Scientist: The target is a bacterial glutaredoxin domain-containing protein: MTIDVYGATWCGDCRQAKNTLDKLGAAYTWHNIEEEEGAADRAVAISGQMHIPVVRYDDGSFQVEPSAVDIKNKLQELGLLAD

The starting nanobody, numbered sequentially rather than by an antibody scheme, is: EVQLQASGGGLVQAGGSLRLSCAASGRTSSIYAMAWFRQAPGKEREFVTAILLRTGLTSYTDSVKGRFTISRDNAKNTVYLEMNSLKPEDTAVYYCATDTGKRGLYAHYEGVYDYWGQGTQVTVSS

A model of the two together, with the target as the first chain:
Amino acid sequence: MTIDVYGATWCGDCRQAKNTLDKLGAAYTWHNIEEEEGAADRAVAISGQMHIPVVRYDDGSFQVEPSAVDIKNKLQELGLLAD
Amino acid sequence: EVQLQASGGGLVQAGGSLRLSCAASGRTSSIYAMAWFRQAPGKEREFVTAILLRTGLTSYTDSVKGRFTISRDNAKNTVYLEMNSLKPEDTAVYYCATDTGKRGLYAHYEGVYDYWGQGTQVTVSS
Repeated sequence: MTIDVYGATWCGDCRQAKNTLDKLGAAYTWHNIEEEEGAADRAVAISGQMHIPVVRYDDGSFQVEPSAVDIKNKLQELGLLAD
Repeated sequence: EVQLQASGGGLVQAGGSLRLSCAASGRTSSIYAMAWFRQAPGKEREFVTAILLRTGLTSYTDSVKGRFTISRDNAKNTVYLEMNSLKPEDTAVYYCATDTGKRGLYAHYEGVYDYWGQGTQVTVSS
């Protein structure tokens, strides 16, 4: 299973989350809420919040507007960090 | 092609209350979210609160949580901002805005909102 990232290209926090995942070598699926039908609604259903990015992990947990440290710690917890 | 009319501002003493209204007209069926922003003299415009019209989900900036409440009346295409326990730092022009682009998930970002009202002045005296 993969990590799902919901966001928009104009969103700075979303770009930062994608860059963090890229830098740490984690695989993820990008869901552009402006282009993918239903993606905005799914992001709301996951977090219950009006915020992006929403990052959803294999264990069913999620993060909203996570920091780079938050992402790294979660990847480490899940054994998904690459070298 | 949405027009927004904000009203209900005024002068009130600290600790007082006001209720703002924002009525939408035009192509209102396309509105995904509505929000309130405010701009104090000499400051940048800042997010106050927003509501998703389909679900009623709300978001508030921290400084107004517990004091302000956004609500909506779909039949009238109108949102309200009930402001209680007002403080002098709440003094600002309050703007309502709409998101018709389904972007309202980054509610605090001005760039999400495509139509803006002209604002209503709220002045809170000490």

Colleague: All structures and binding effects here are predictions, so experiments might show something different.

Scientist: The first trial makes L105→P and A107→E in the binder's CDR3. L105 nestles among target I33, A40, V44, M50 and I52, with backbone hydrogen bonds to target H51 and I52. A107 makes one to target M50. Is affinity likely to rise or fall?

Colleague: Likely to fall, so the start remains the running best. No reliable pose emerges. Proline lacks a backbone NH and might disrupt that pairing, though the glutamate could also contribute.

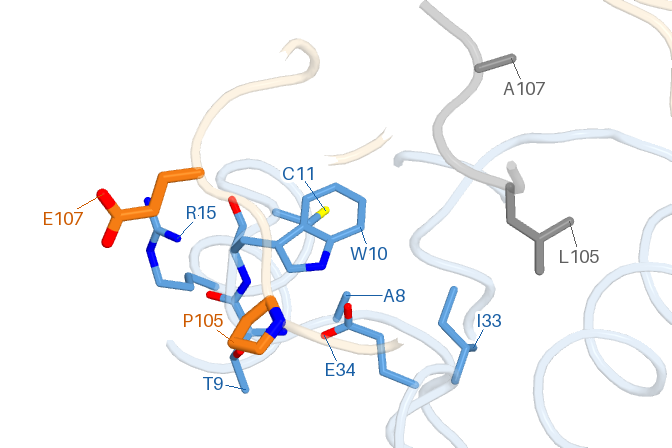
L105→P and A107→E overlaid on the earlier pose near target W10, C11 and I33, with old side chains gray, new ones orange and target residues blue. Here and below, any dashes link polar atoms that lie close in one sampled model; a bond that most other predictions lack is treated as absent in the text.

Scientist: Next come L57→I and H108→R. L57 in CDR2 lies against target G48, Q49 and M50, while H108 in CDR3 grazes target H51 and E65. True or false: predicted binding weakens.

Colleague: False; it is roughly equal, and neither mutation is kept. I57 retains those contacts. R108 hydrogen-bonds to target H51 and forms a salt bridge with target E65, without evident benefit.

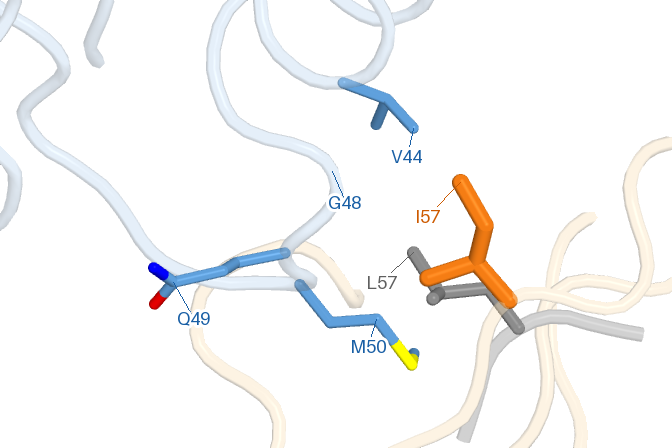
L57→I beside target G48, Q49 and M50.

Scientist: Is H108→R favourable when paired with L53→W, at a CDR2 position with no stable target contact?

Colleague: The pair is predicted to be unfavourable and is dropped. Its placement is uncertain, so contacts cannot explain why.

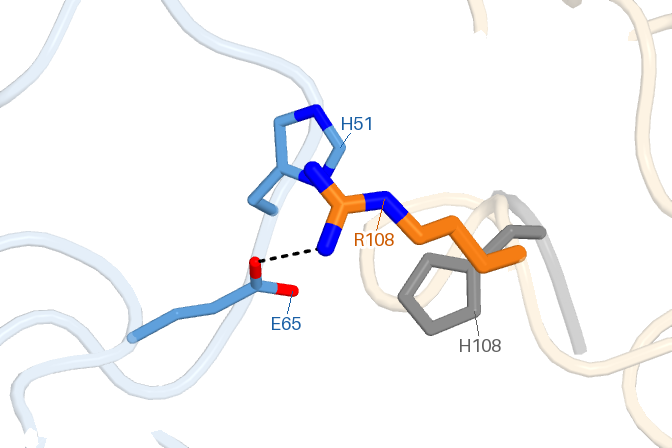
H108→R beside target H51 and E65.

Scientist: Now L57→I and H108→R come with D99→T, in CDR3. D99 has no lasting target contact. Should affinity rise or fall?

Colleague: Predicted affinity rises greatly, making this the running best. I57 keeps its contacts, and R108 engages target H51 and E65. Binder K102 gains target A40, while binder R103 loses its salt bridge to target E34. The other two mutations were neutral together, which points to D99→T in this combination. T99 makes no stable contact either, so it may act by shaping the loop.

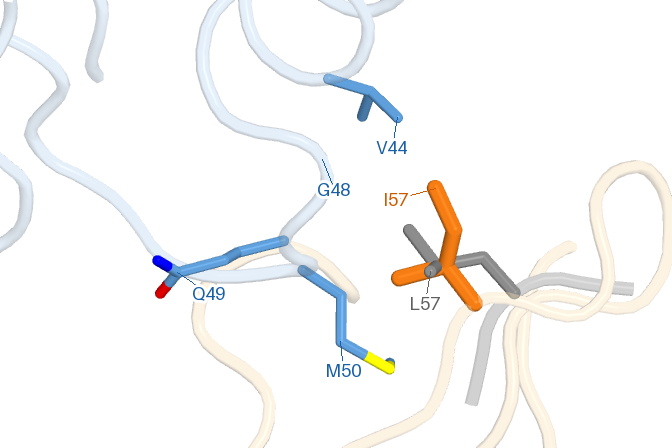
L57→I near target V44, G48, Q49 and M50.

Scientist: Take I51→L, L53→W and R54→S in CDR2. I51 brushes target M50, L53 has no regular partner, and R54 forms a salt bridge with target D41. Is it true that modelled binding weakens?

Colleague: No, it stays about level, and the running best stands. The bridge disappears, W53 finds no partner, and binder S59 gains target H51. The bridge seems dispensable, unless other changes compensate.

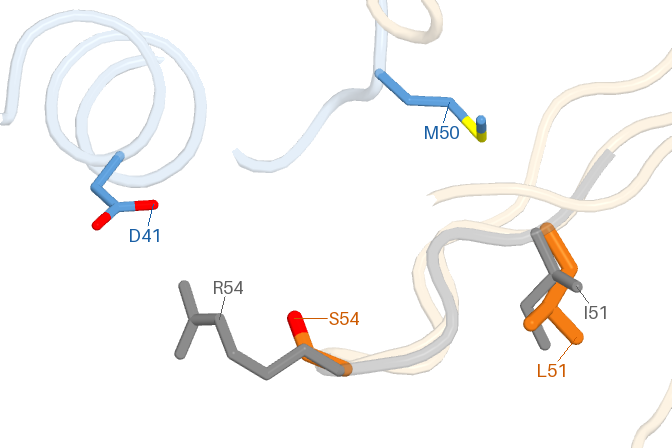
I51→L and R54→S near target D41 and M50.

Scientist: I51→L and R54→S return with Y109→I. In the running best, CDR3's Y109 has no persistent target contact. Favourable or unfavourable?

Colleague: Unfavourable in the prediction, so they are discarded. The bridge to target D41 goes, binder R103 regains its bridge to target E34, and I109 holds nothing. These contacts don't single out a cause.

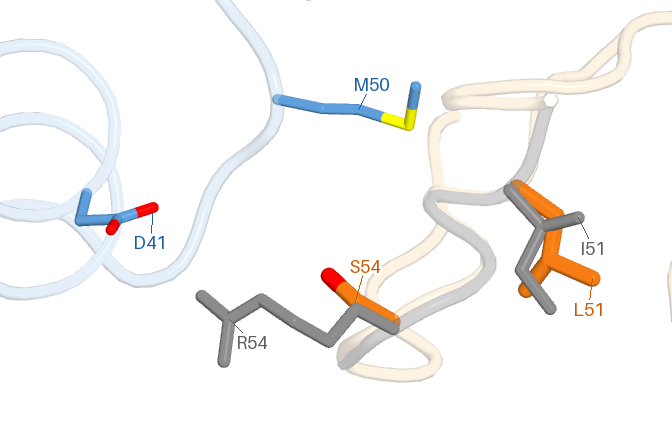
I51→L and R54→S with target D41 and M50.

Scientist: Consider A50→T, K102→L and Y106→F. Binder A50 meets target M50, and K102 meets target A40. Y106 rests against target W10, C11, D13 and I52, hydrogen-bonding to D13. Is affinity gained or lost?

Colleague: A large loss is predicted, with no dependable pose. Phenylalanine lacks the hydroxyl that probably bonds to target D13, but any of the three could matter.

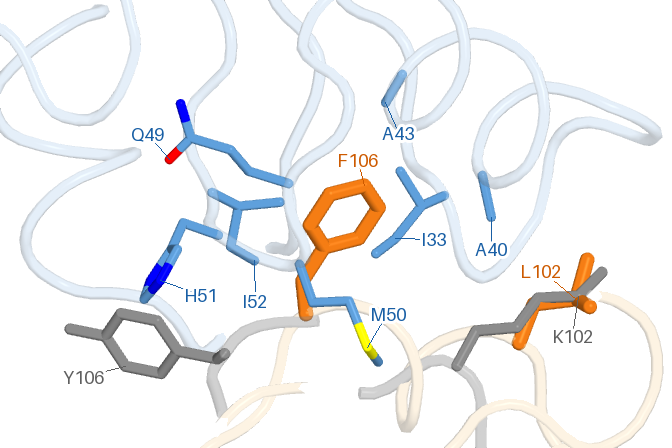
Y106→F and K102→L with target I33, A40 and I52.

Scientist: Next are G104→D, Y106→W and V112→A, all in CDR3. G104 skims target M50, while Y106 and V112 both touch target W10. True or false: expected binding is weaker.

Colleague: True, much weaker, and the complex is unresolved. Replacing glycine may strain the loop, or tryptophan may fit the tyrosine's site poorly.

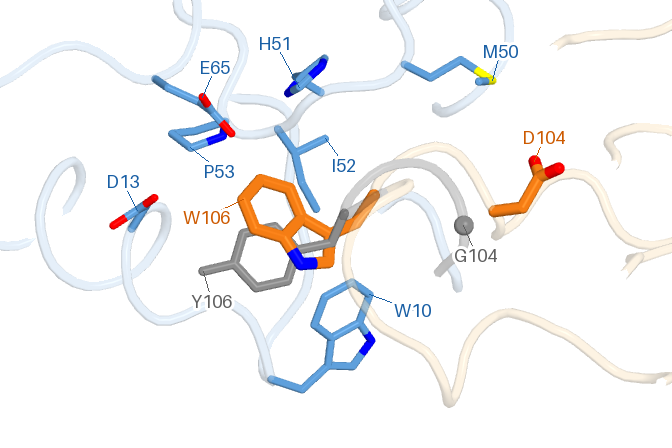
Y106→W and G104→D with target W10, D13 and M50.

Scientist: What about Y32→H and R103→G? Y32 in CDR1 lightly touches target A40 and V44, and R103 leans on target W10. Favourable or not?

Colleague: Strongly unfavourable, as modelled, with no clear pose. Glycine would give up the packing against target W10 and might loosen CDR3, though the histidine's share is unknown.

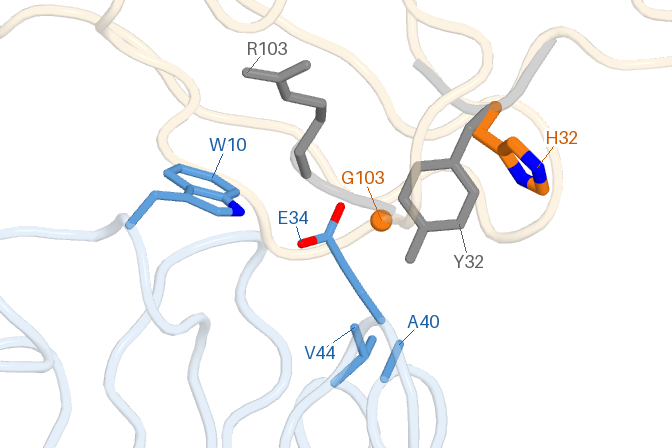
R103→G and Y32→H overlaid on the earlier pose near target W10, E34, A40 and V44.

Scientist: Now Y109→I joins V112→S. Y109 lacks a steady partner, and V112 sits against target W10. Is affinity likely to rise or fall?

Colleague: Likely to rise, and this becomes the running best. Neither new residue holds the target steadily, but binder S59 gains target H51, and binder K102 meets target I33 and hydrogen-bonds to its backbone. The loops may settle differently, with neither mutation separately credited.

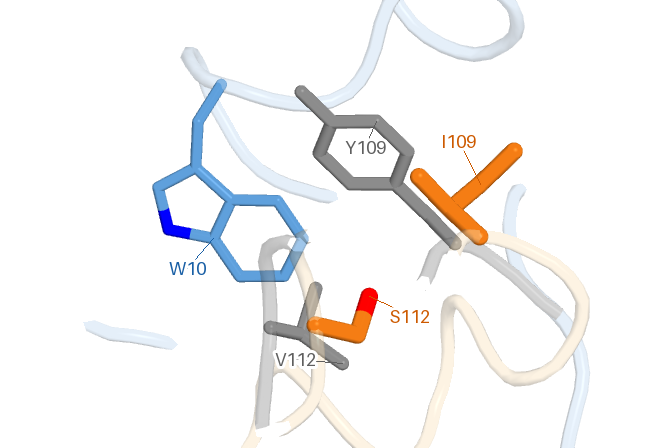
V112→S and Y109→I near target W10.

Scientist: Take L52→E, I57→W and Y106→L. Binder L52 covers target V44 and M50, I57 lies along target G48 to M50, and Y106 bonds to target D13. True or false: predicted binding drops.

Colleague: True, and steeply. No trustworthy pose emerges. A charge on a nonpolar patch, extra bulk and lost hydrogen bonds are all plausible causes.

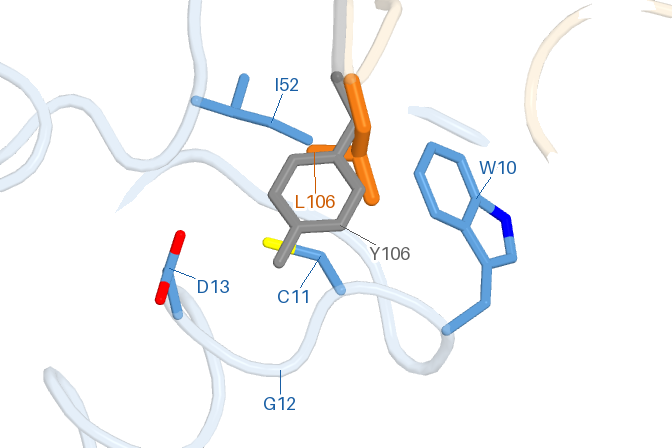
Y106→L overlaid on the earlier pose near target W10, C11, D13 and I52.

Scientist: Y106→L now comes with L52→A and A107→K. Binder L52 and A107 both touch target M50. Is that favourable?

Colleague: It is predicted to be very unfavourable, and the binding geometry is unclear. Alanine may leave a gap and lysine may crowd target M50, on top of losing the tyrosine.

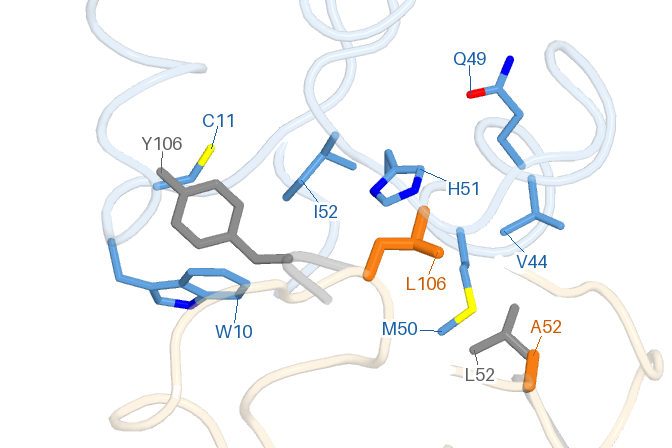
Y106→L and L52→A overlaid on the earlier pose near target W10, V44 and M50.

Scientist: Next are I51→F, S59→D and L105→N. I51 grazes target M50, S59 hydrogen-bonds to target H51, and L105 sits among target A40, V44, M50 and I52. Gain or loss?

Colleague: A large expected loss of affinity, without a settled pose. Polar asparagine probably suits that hydrophobic pocket poorly, though it isn't tested alone.

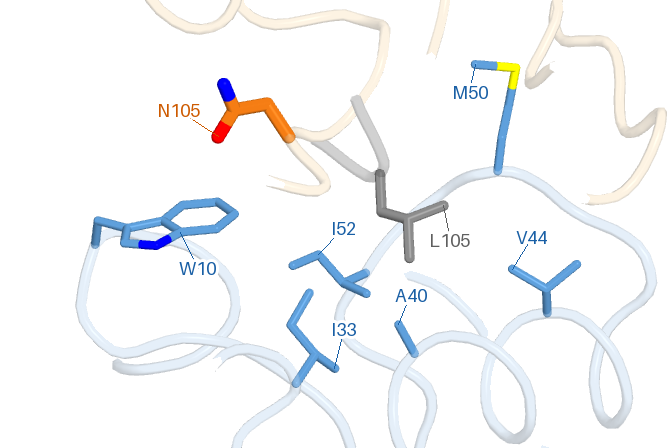
L105→N overlaid on the earlier pose among target A40, V44, M50 and I52.

Scientist: S59→A and L105→K alter that same hydrogen bond and pocket. True or false: computed binding is less tight.

Colleague: True, by a wide margin. The new contacts are uncertain, but burying lysine's charge could be costly, as could removing serine's hydroxyl.

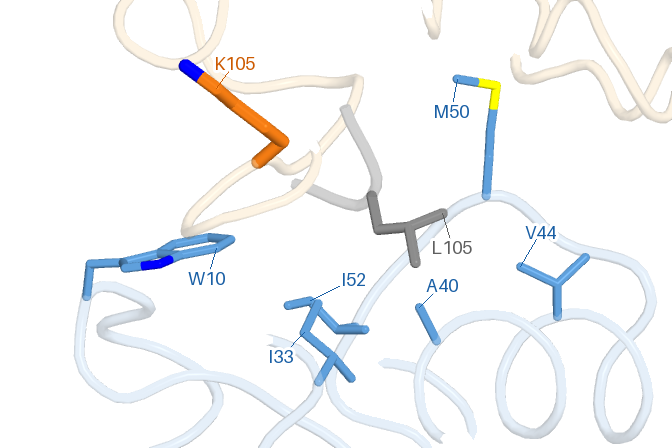
L105→K overlaid on the earlier pose among target A40, V44, M50 and I52.

Scientist: Consider A33→I in CDR1 and A50→V in CDR2. The first alanine just reaches target M50, and the second presses against it. Favourable or unfavourable?

Colleague: Highly unfavourable in the prediction, with no convincing pose. Branched side chains may take up room that the methionine needs.

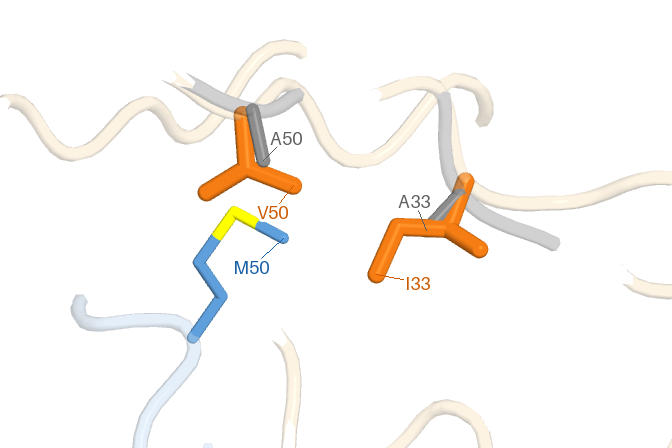
A50→V and A33→I overlaid on the earlier pose near target M50.

Scientist: I51→V and G104→E replace two residues that only brush target M50. Should affinity rise or fall?

Colleague: It is expected to fall sharply, and the pose is doubtful. Both variants replacing G104 fare badly, suggesting the loop needs glycine, although each carries other mutations.

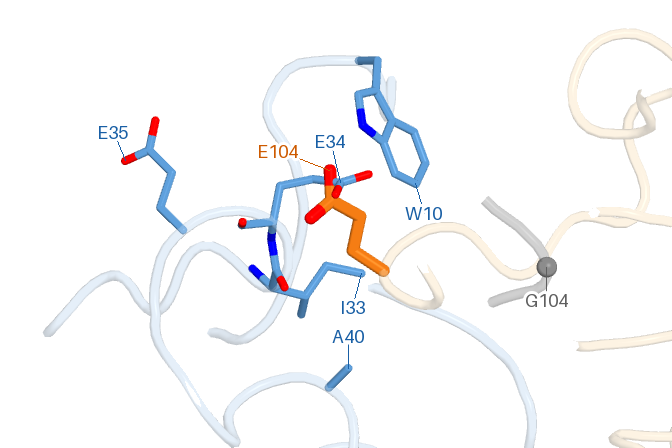
G104→E overlaid on the earlier pose near target W10, I33 and E34.

Scientist: Take I57→S and Y106→D. I57 lines target G48 to M50, and Y106 touches target W10 and bonds to target D13. True or false: predicted binding weakens.

Colleague: True, greatly, with no reliable arrangement. Both mutations shrink the packing surface, and aspartate may repel target D13.

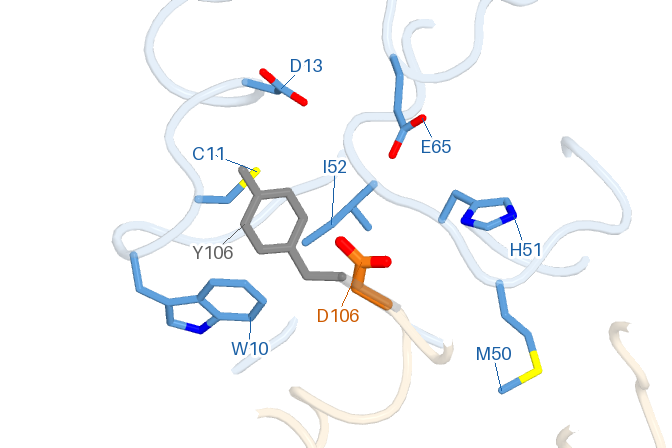
Y106→D with target W10, C11, D13 and I52.

Scientist: Which design comes out best overall?

Colleague: The one carrying L57→I, D99→T, H108→R, Y109→I and V112→S, confidently modelled and predicted to bind far better than the start: EVQLQASGGGLVQAGGSLRLSCAASGRTSSIYAMAWFRQAPGKEREFVTAILLRTGITSYTDSVKGRFTISRDNAKNTVYLEMNSLKPEDTAVYYCATTTGKRGLYARIEGSYDYWGQGTQVTVSS

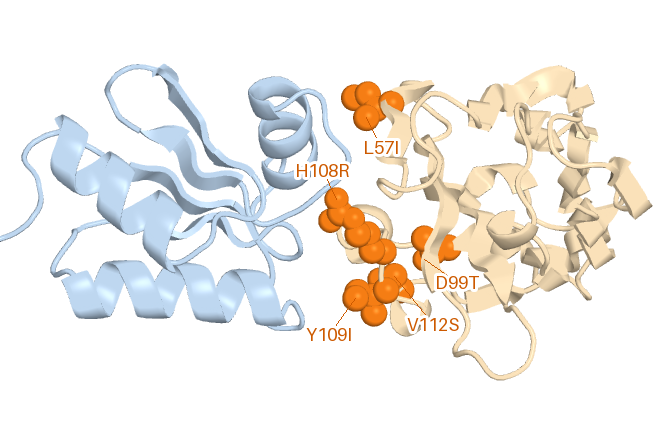
The final complex, with the target pale blue, the binder pale orange and side chains that differ from the start as orange spheres.

Scientist: So what does this target want from a binder?

Colleague: The predictions favour leucine at binder position 105, backbone-paired with target I52, and tyrosine at 106, against target W10 and bonded to target D13. Around target M50, they favour the binder's small A50 and A107 and nonpolar L52 and I57. Binder S59, K102, R103 and R108 complete the rim. Threonine at 99 and the I109 and S112 pair appear to help indirectly.

They argue against polar or charged residues at binder position 105, replacing Y106 or G104, and crowding target M50. Those warnings are inferences from combined mutations.